# Swaps in a minibinder against a carboxypeptidase regulatory-like domain-containing protein

Target, from Pseudomonadota: MPQIILMQPGQPVADFGVIGTKITVAGAMVDAADHQSDSGQIVEIRHNGATAQVGGDGAYLAIIEIPPAQYSDAVYGGEGEPDTPAQRLPLDPNTLVITLWPTA

Starting binder, 78 residues: QYTIDVTINRLGLLVVNVTRGNEPSMYGIPLGAFPGPFTDRVRSRIRRRLSDFFNQIDVPHDDIDRILDRAREWFRNQ

Modelled complex:
């Protein structure tokens, strides 16, 4: 399962869900797989006064840390170029780290 | 097949983890955000959230009452 970190334990946080690589915090949804690149990525979920949204400049609700993309090994049947070149693997949801901020 | 693991930390964060093969799903509810005590109204609000989650991941609702009993125990120990 993804790792859940509380920025300030003991304070209320927004409701959240994780289904595969799709994360919902206070109704705002992010597909972490869409944000993964060859370097680590951070996605912020903030409150804009009325609703939660991805990014913006409001108060933090959550930060989603997405690891760099992983690749399979190339497969060789003989000398020379590989039979199967390295492939980008699907994002493993268990590698996600979600940090939740207090809501009030 | 799927497995359901439910945890509630001391501070009332209820987390439902559902694993089906290699597909994890998780839903978290901050119980401390609900007005105490654990009334029928509070119970119904939590049930609705759990039902919506289980519908989204196509999991039968058989375990929802057991999860609600865990939440009631947390409220009682406040």

The site was a largely hydrophobic surface around the target's F16–I19 strand. Binder strand 3 paired with that strand, binder strand 2 lay against target M1, L6, V13 and F16, and binder helix 1 covered target I19. All structures and outcomes here were computed, and none was measured in an assay. Each mutant was made from the best design so far, the incumbent, and compared with it; every swap is in the binder.

1. Once M26Q/G28I was introduced, the design became a far weaker binder in the prediction. Both strand 3 residues had made backbone hydrogen bonds, M26 to target V18 and G28 to target F16, and M26 had also nestled among target M1, I4, F16 and V18. No reliable pose remained. Polarity at 26, bulk at 28 or both could have been responsible.

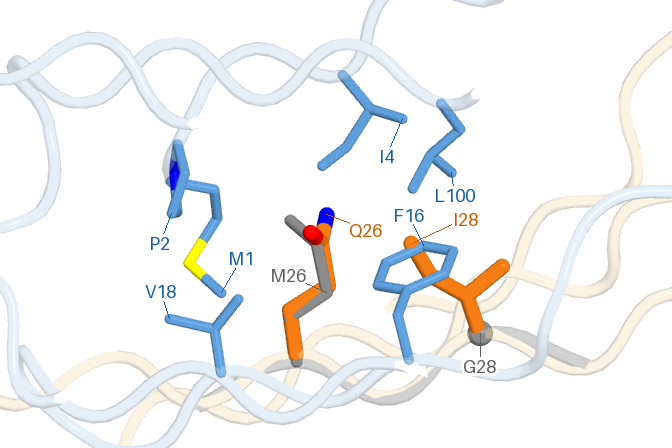
M26Q/G28I laid onto the earlier pose, with old side chains gray, new ones orange, and target M1, I4, F16 and V18 among the blue residues. Throughout, dashed lines are the polar contacts of just the one model drawn; only those that persist from model to model count as bonds in the text.

2. With L11T/G28H, predicted target engagement was reduced. Binder L11, in a loop, had touched target G10, while G28 had paired with target F16. The mutant could not be placed with confidence, and the effects of the polar threonine and the bulky histidine could not be separated.

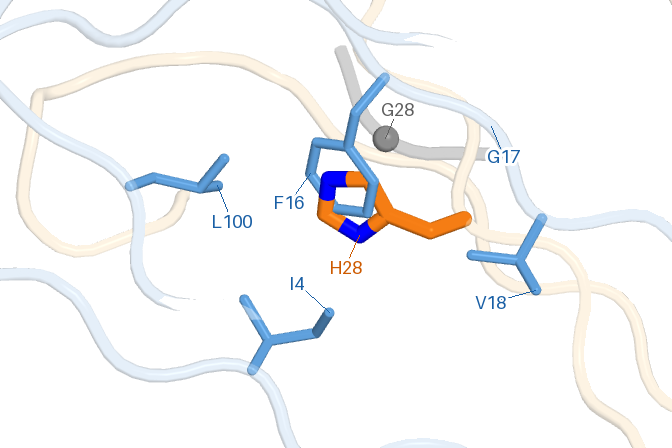
G28H laid onto the earlier pose, beside target I4, F16, G17, V18 and L100.

3. Predicted affinity for N9D went up, and this mutant became the incumbent. Position 9, on binder strand 1, only grazed target L6 before and after. The swap added a negative charge with little change in shape, and the contacts did not explain the gain.

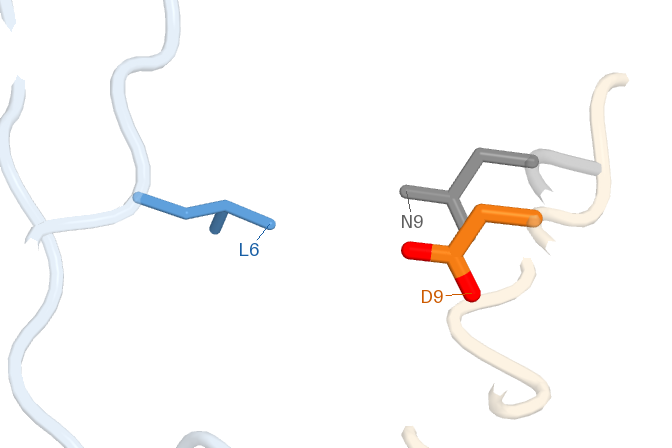
N9D beside target L6.

4. F53I seemed to hurt predicted binding badly. The binder's phenylalanine had reached from helix 1 to target I19, and with isoleucine there was no dependable pose. Hydrophobicity alone was apparently insufficient; the ring's reach and broad face probably mattered.

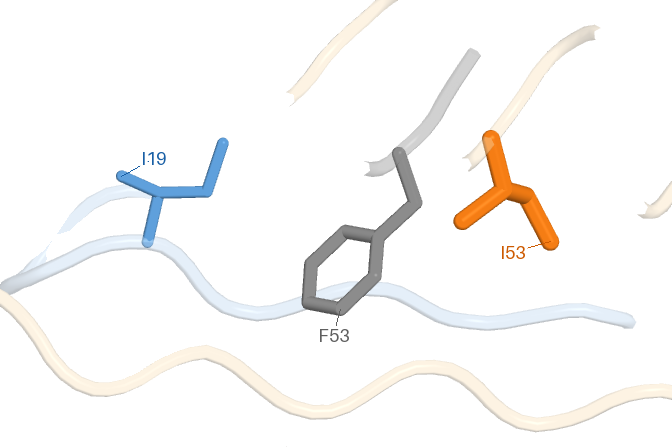
F53I beside target I19.

5. The computed effect of P30R was strongly unfavorable. Binder P30, on strand 3, had rested against the target loop at V13, A14 and D15. Arginine might have been expected to suit the aspartate, yet no convincing complex formed. Perhaps a flexible, charged chain was a poor replacement for a ring against this loop.

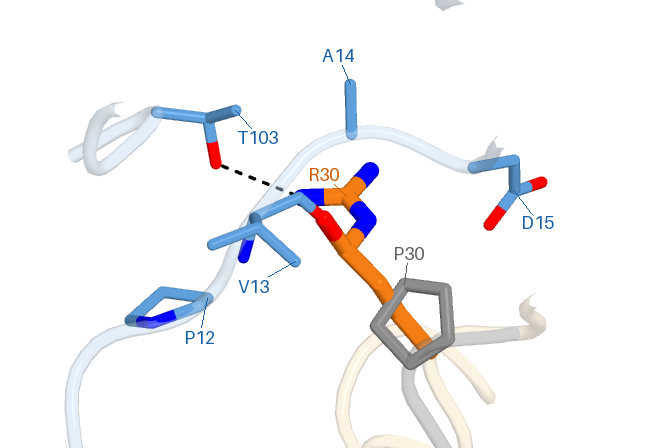
P30R with target P12, V13, A14, D15 and T103.

6. The binder was altered by G28R, and its modelled grip loosened greatly. Glycine had hydrogen-bonded to the backbone of target F16, whereas arginine left the placement uncertain. A long, charged side chain probably found neither room nor a partner on that hydrophobic surface.

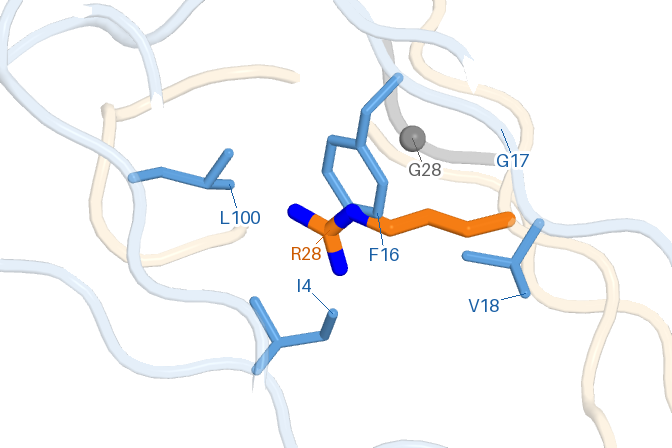
G28R laid onto the earlier pose, near target I4, F16, G17, V18 and L100.

7. Once I57M was introduced, the design was predicted to bind more weakly. This helix 1 position still touched target I19. Binder L11 and M26 gained contacts with target P9 and P2, respectively, and binder Y27 gained a hydrogen bond to target D15. The contacts thus left the loss unexplained, though the stiffer isoleucine may have fitted better.

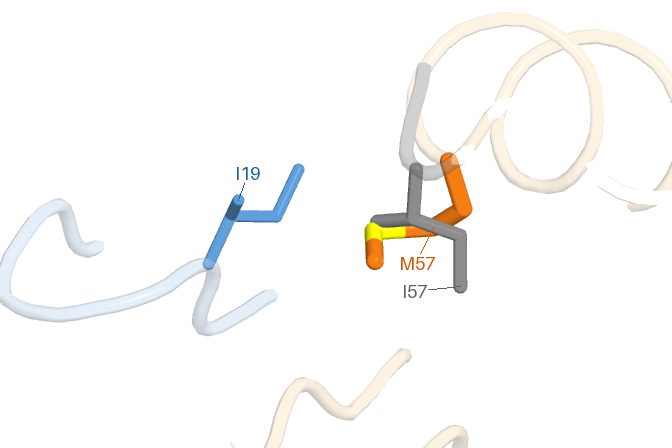
I57M beside target I19.

8. G28N sharply reduced predicted engagement. The pose in which binder G28 paired with target F16 gave way to no trustworthy alternative. Asparagine is neutral and much smaller than arginine, suggesting that even a modest side chain crowded the paired strands.

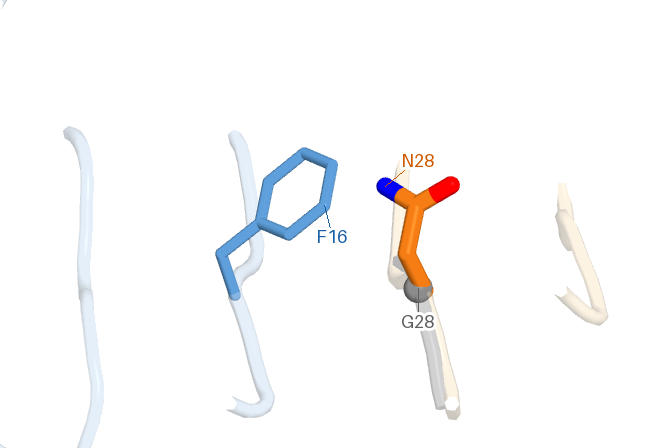
G28N beside target F16.

9. Predicted affinity for F53A went down. Alanine removed the helix 1 ring that had covered target I19, and the binding mode became uncertain. The penalty was smaller than with isoleucine, so side-chain size alone did not explain the order; alanine's greater preference for a helix may have softened the loss.

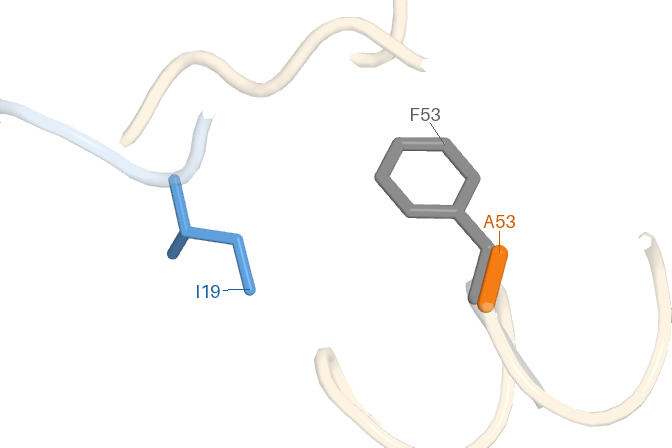
F53A beside target I19.

10. L11H/G28W appeared very damaging to modelled binding. The original residues had met target G10 and F16, respectively, and the mutant had no credible pose. Tryptophan at the strand pairing was the likelier cause, given the single swaps at 28, but the loop histidine could have contributed.

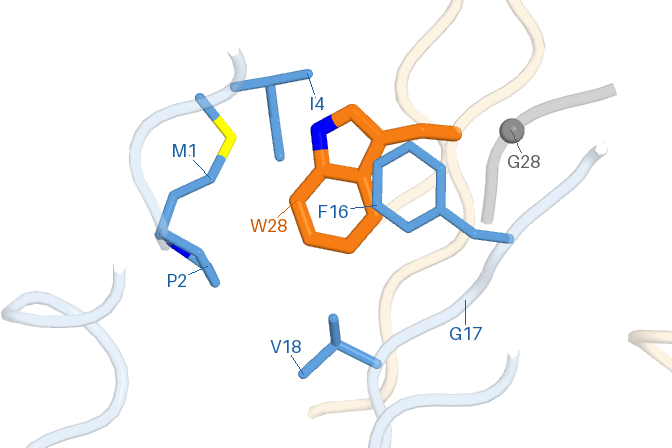
G28W among target M1, P2, I4, F16, G17 and V18.

11. The predicted effect of P30Y was about neutral, and the incumbent stayed. Proline's contacts with target V13, A14 and D15 were exchanged for tyrosine packing against target P12 and a backbone hydrogen bond to D15. The trade apparently balanced, so bulk alone was unlikely to explain the arginine result.

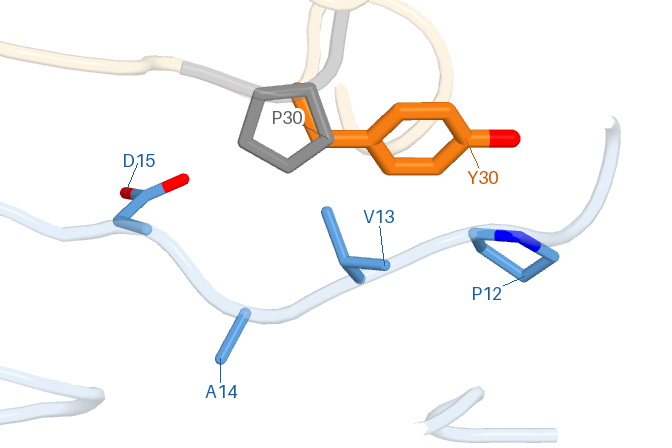
P30Y with target P12, V13, A14 and D15.

12. The M26A swap loosened the binder's predicted grip. Alanine kept the backbone bond to target V18 and the contact with M1, but no longer reached I4 or F16, and binder L13 lost target L6. New hydrogen bonds, from binder P24 to target G20 and binder Y27 to target D15, apparently could not offset the thinner hydrophobic packing.

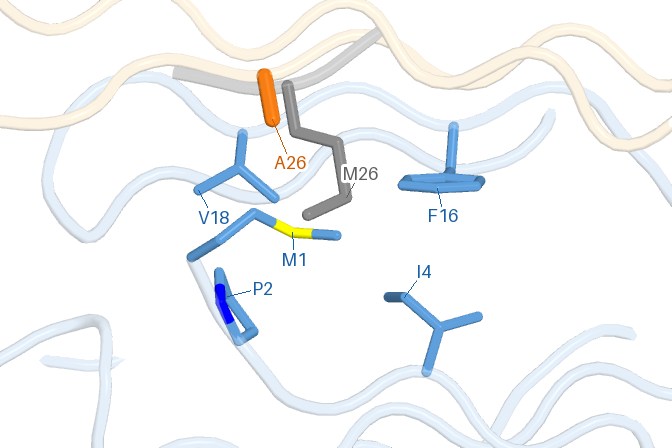
M26A with target M1, P2, I4, F16 and V18.

13. With G28P/Q56K in place, the design became a much weaker predicted binder, without a reliable pose. G28 had paired with target F16, and Q56 on helix 1 had leaned on target I19. Proline lacks the amide hydrogen used in strand pairing, a plausible cause, although the lysine's share was not isolated.

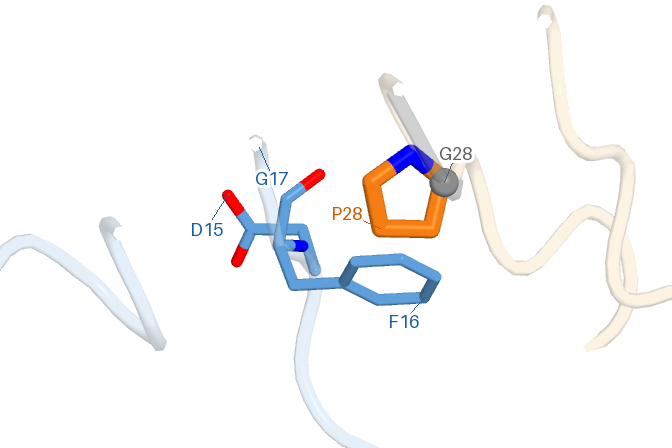
G28P laid onto the earlier pose, beside target D15, F16 and G17.

14. G28I alone greatly reduced computed engagement. Where glycine had bonded to target F16, isoleucine gave no well-defined complex. This swap was therefore damaging without M26Q, and since a hydrophobic side chain fared as poorly as asparagine or arginine, crowding seemed the common cause.

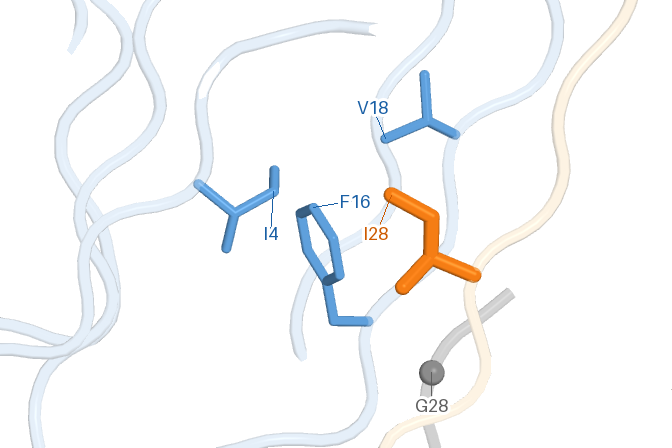
G28I with target I4, F16 and V18.

15. Predicted affinity for N17F fell. Both side chains reached from binder strand 2 to target M1, and binder Y27 gained a hydrogen bond to target D15. An aromatic ring often suits methionine, and the contacts offered no reason for the decline.

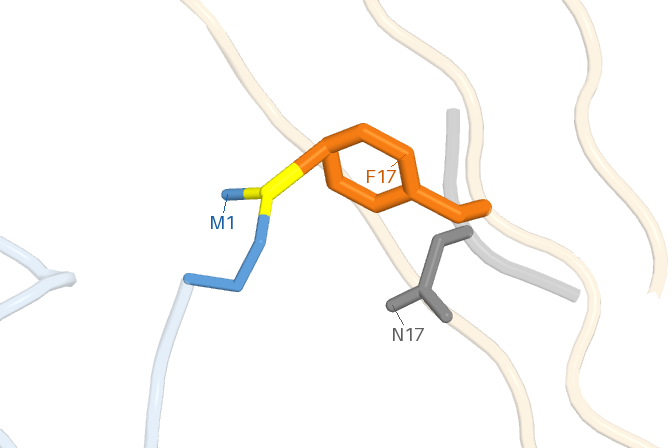
N17F beside target M1.

16. G28V/P30V seemed to hurt predicted binding, and the pose shifted. Binder V28 lay against target F16 without the backbone bond, while V30 left the target's V13–D15 loop and merely brushed L6. Binder V15 and A33 picked up target M1 and P12, respectively, and binder L11 lost target G10. A side chain could thus fit at 28, though apparently at the expense of the original pairing; neither swap could be blamed alone.

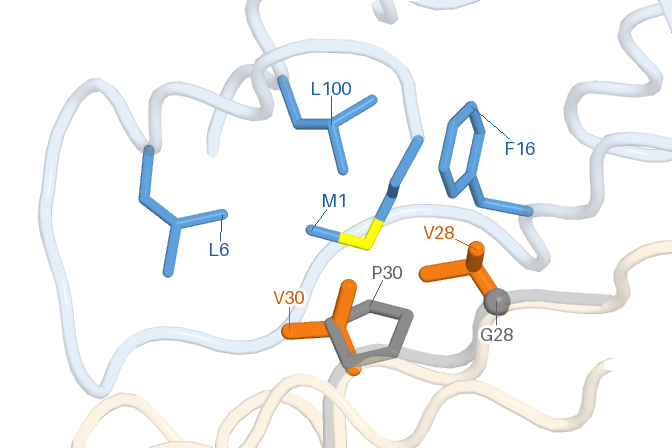
G28V/P30V, with the old binder laid onto the new pose, near target M1, L6, F16 and L100.

17. L13A/M26I was strongly unfavorable for predicted binding. Binder L13, on strand 2, had touched target L6 and F16, and M26 had touched target M1, I4 and F16. Shortening both side chains may have left too little hydrophobic cover around F16, but there was no secure pose to inspect.

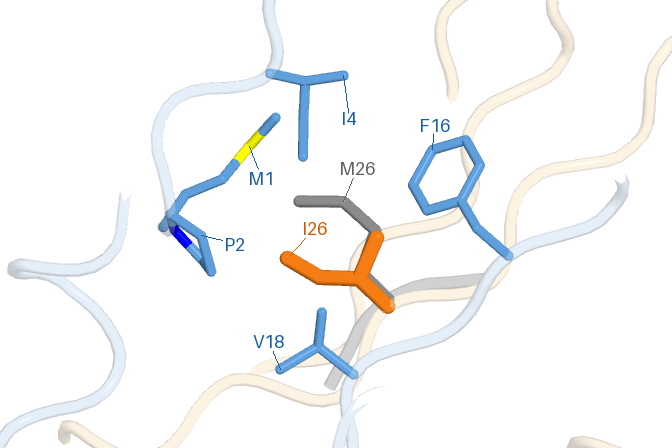
M26I with target M1, P2, I4, F16 and V18.

18. The binder was altered by L13F/M26I, and its predicted grip tightened greatly, making this the incumbent. Binder F13 kept target F16, gave up L6, and reached V13 and L100. Binder I26 kept target M1 and the V18 backbone bond but lost I4 and F16. Binder L11 moved from target G10 onto I4 and L6, binder Y27 hydrogen-bonded to target D15, and binder N17 lost target M1. The larger ring and the loop leucine plausibly made up for the packing lost at 26. With I26 present, phenylalanine clearly beat alanine at 13, but the gain over the previous incumbent belonged to the pair.

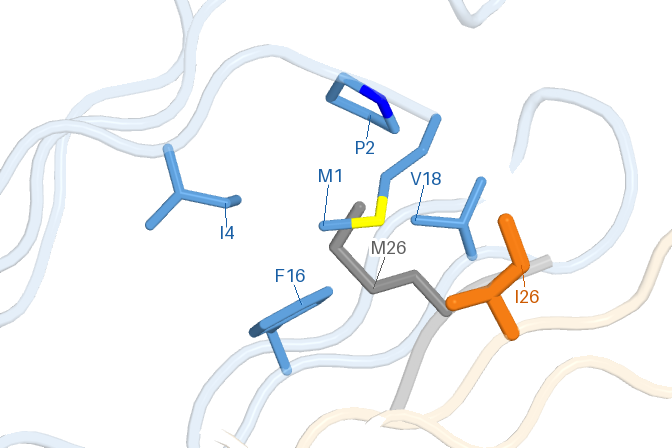
M26I with target M1, P2, I4, F16 and V18.

19. Once S25E was introduced, the design was predicted to bind far more weakly. The serine, on binder strand 3, had only skimmed target V18 and I19, yet the glutamate mutant could not be placed reliably. Such light contacts explained little, though a longer, charged side chain may have been hard to accommodate beside the paired strands.

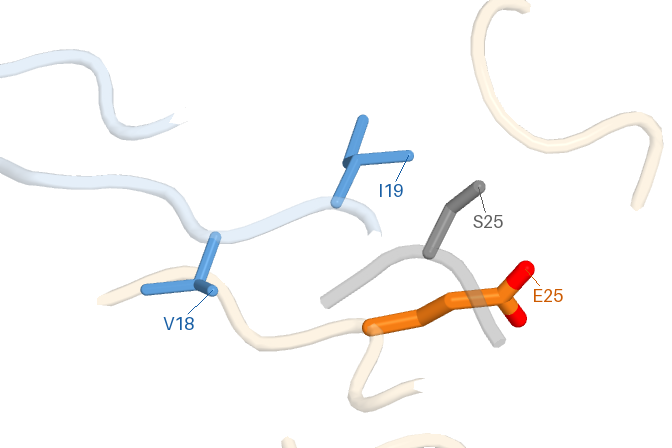
S25E beside target V18 and I19.

The best design overall carried N9D/L13F/M26I and was predicted to bind far better than the start, with a confidently modelled interface.

Final binder: QYTIDVTIDRLGFLVVNVTRGNEPSIYGIPLGAFPGPFTDRVRSRIRRRLSDFFNQIDVPHDDIDRILDRAREWFRNQ

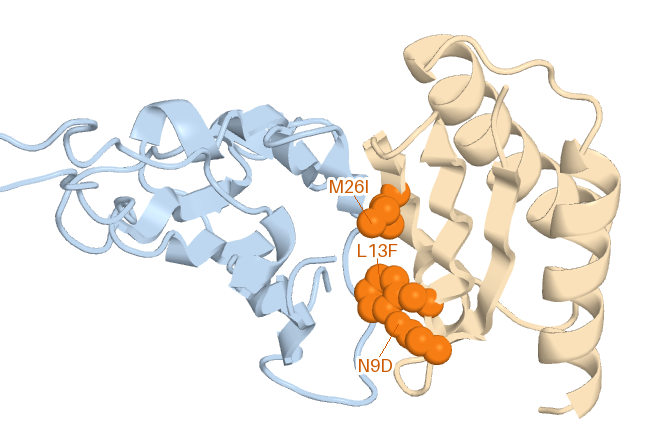
The whole final complex, with the target pale blue, the binder pale orange and the side chains that differ from the start as orange spheres.

Against this target, the predictions favor a binder strand that pairs with target V18 and F16 through the backbone at positions 26 and 28. They favor glycine at 28, since every mutant with a side chain there lost ground, and serine over glutamate at 25. At binder position 30, proline or tyrosine suits the target's P12–D15 loop, whereas arginine does not.

Beside that pairing they favor hydrophobic cover, best supplied by binder F13 together with I26, with L11 lying against target I4 and L6. On the binder helix, they prefer aromatic F53 and branched I57, which join Q56 around target I19. Target D15 took a hydrogen bond from binder Y27 and a salt bridge from binder R49 in the final model, although neither position was varied. Aspartate is favored at binder position 9 and phenylalanine disfavored at 17, both for unclear reasons. Above all, the predictions argue against crowding the paired strands, trimming hydrophobic cover around target F16, or removing the ring over target I19.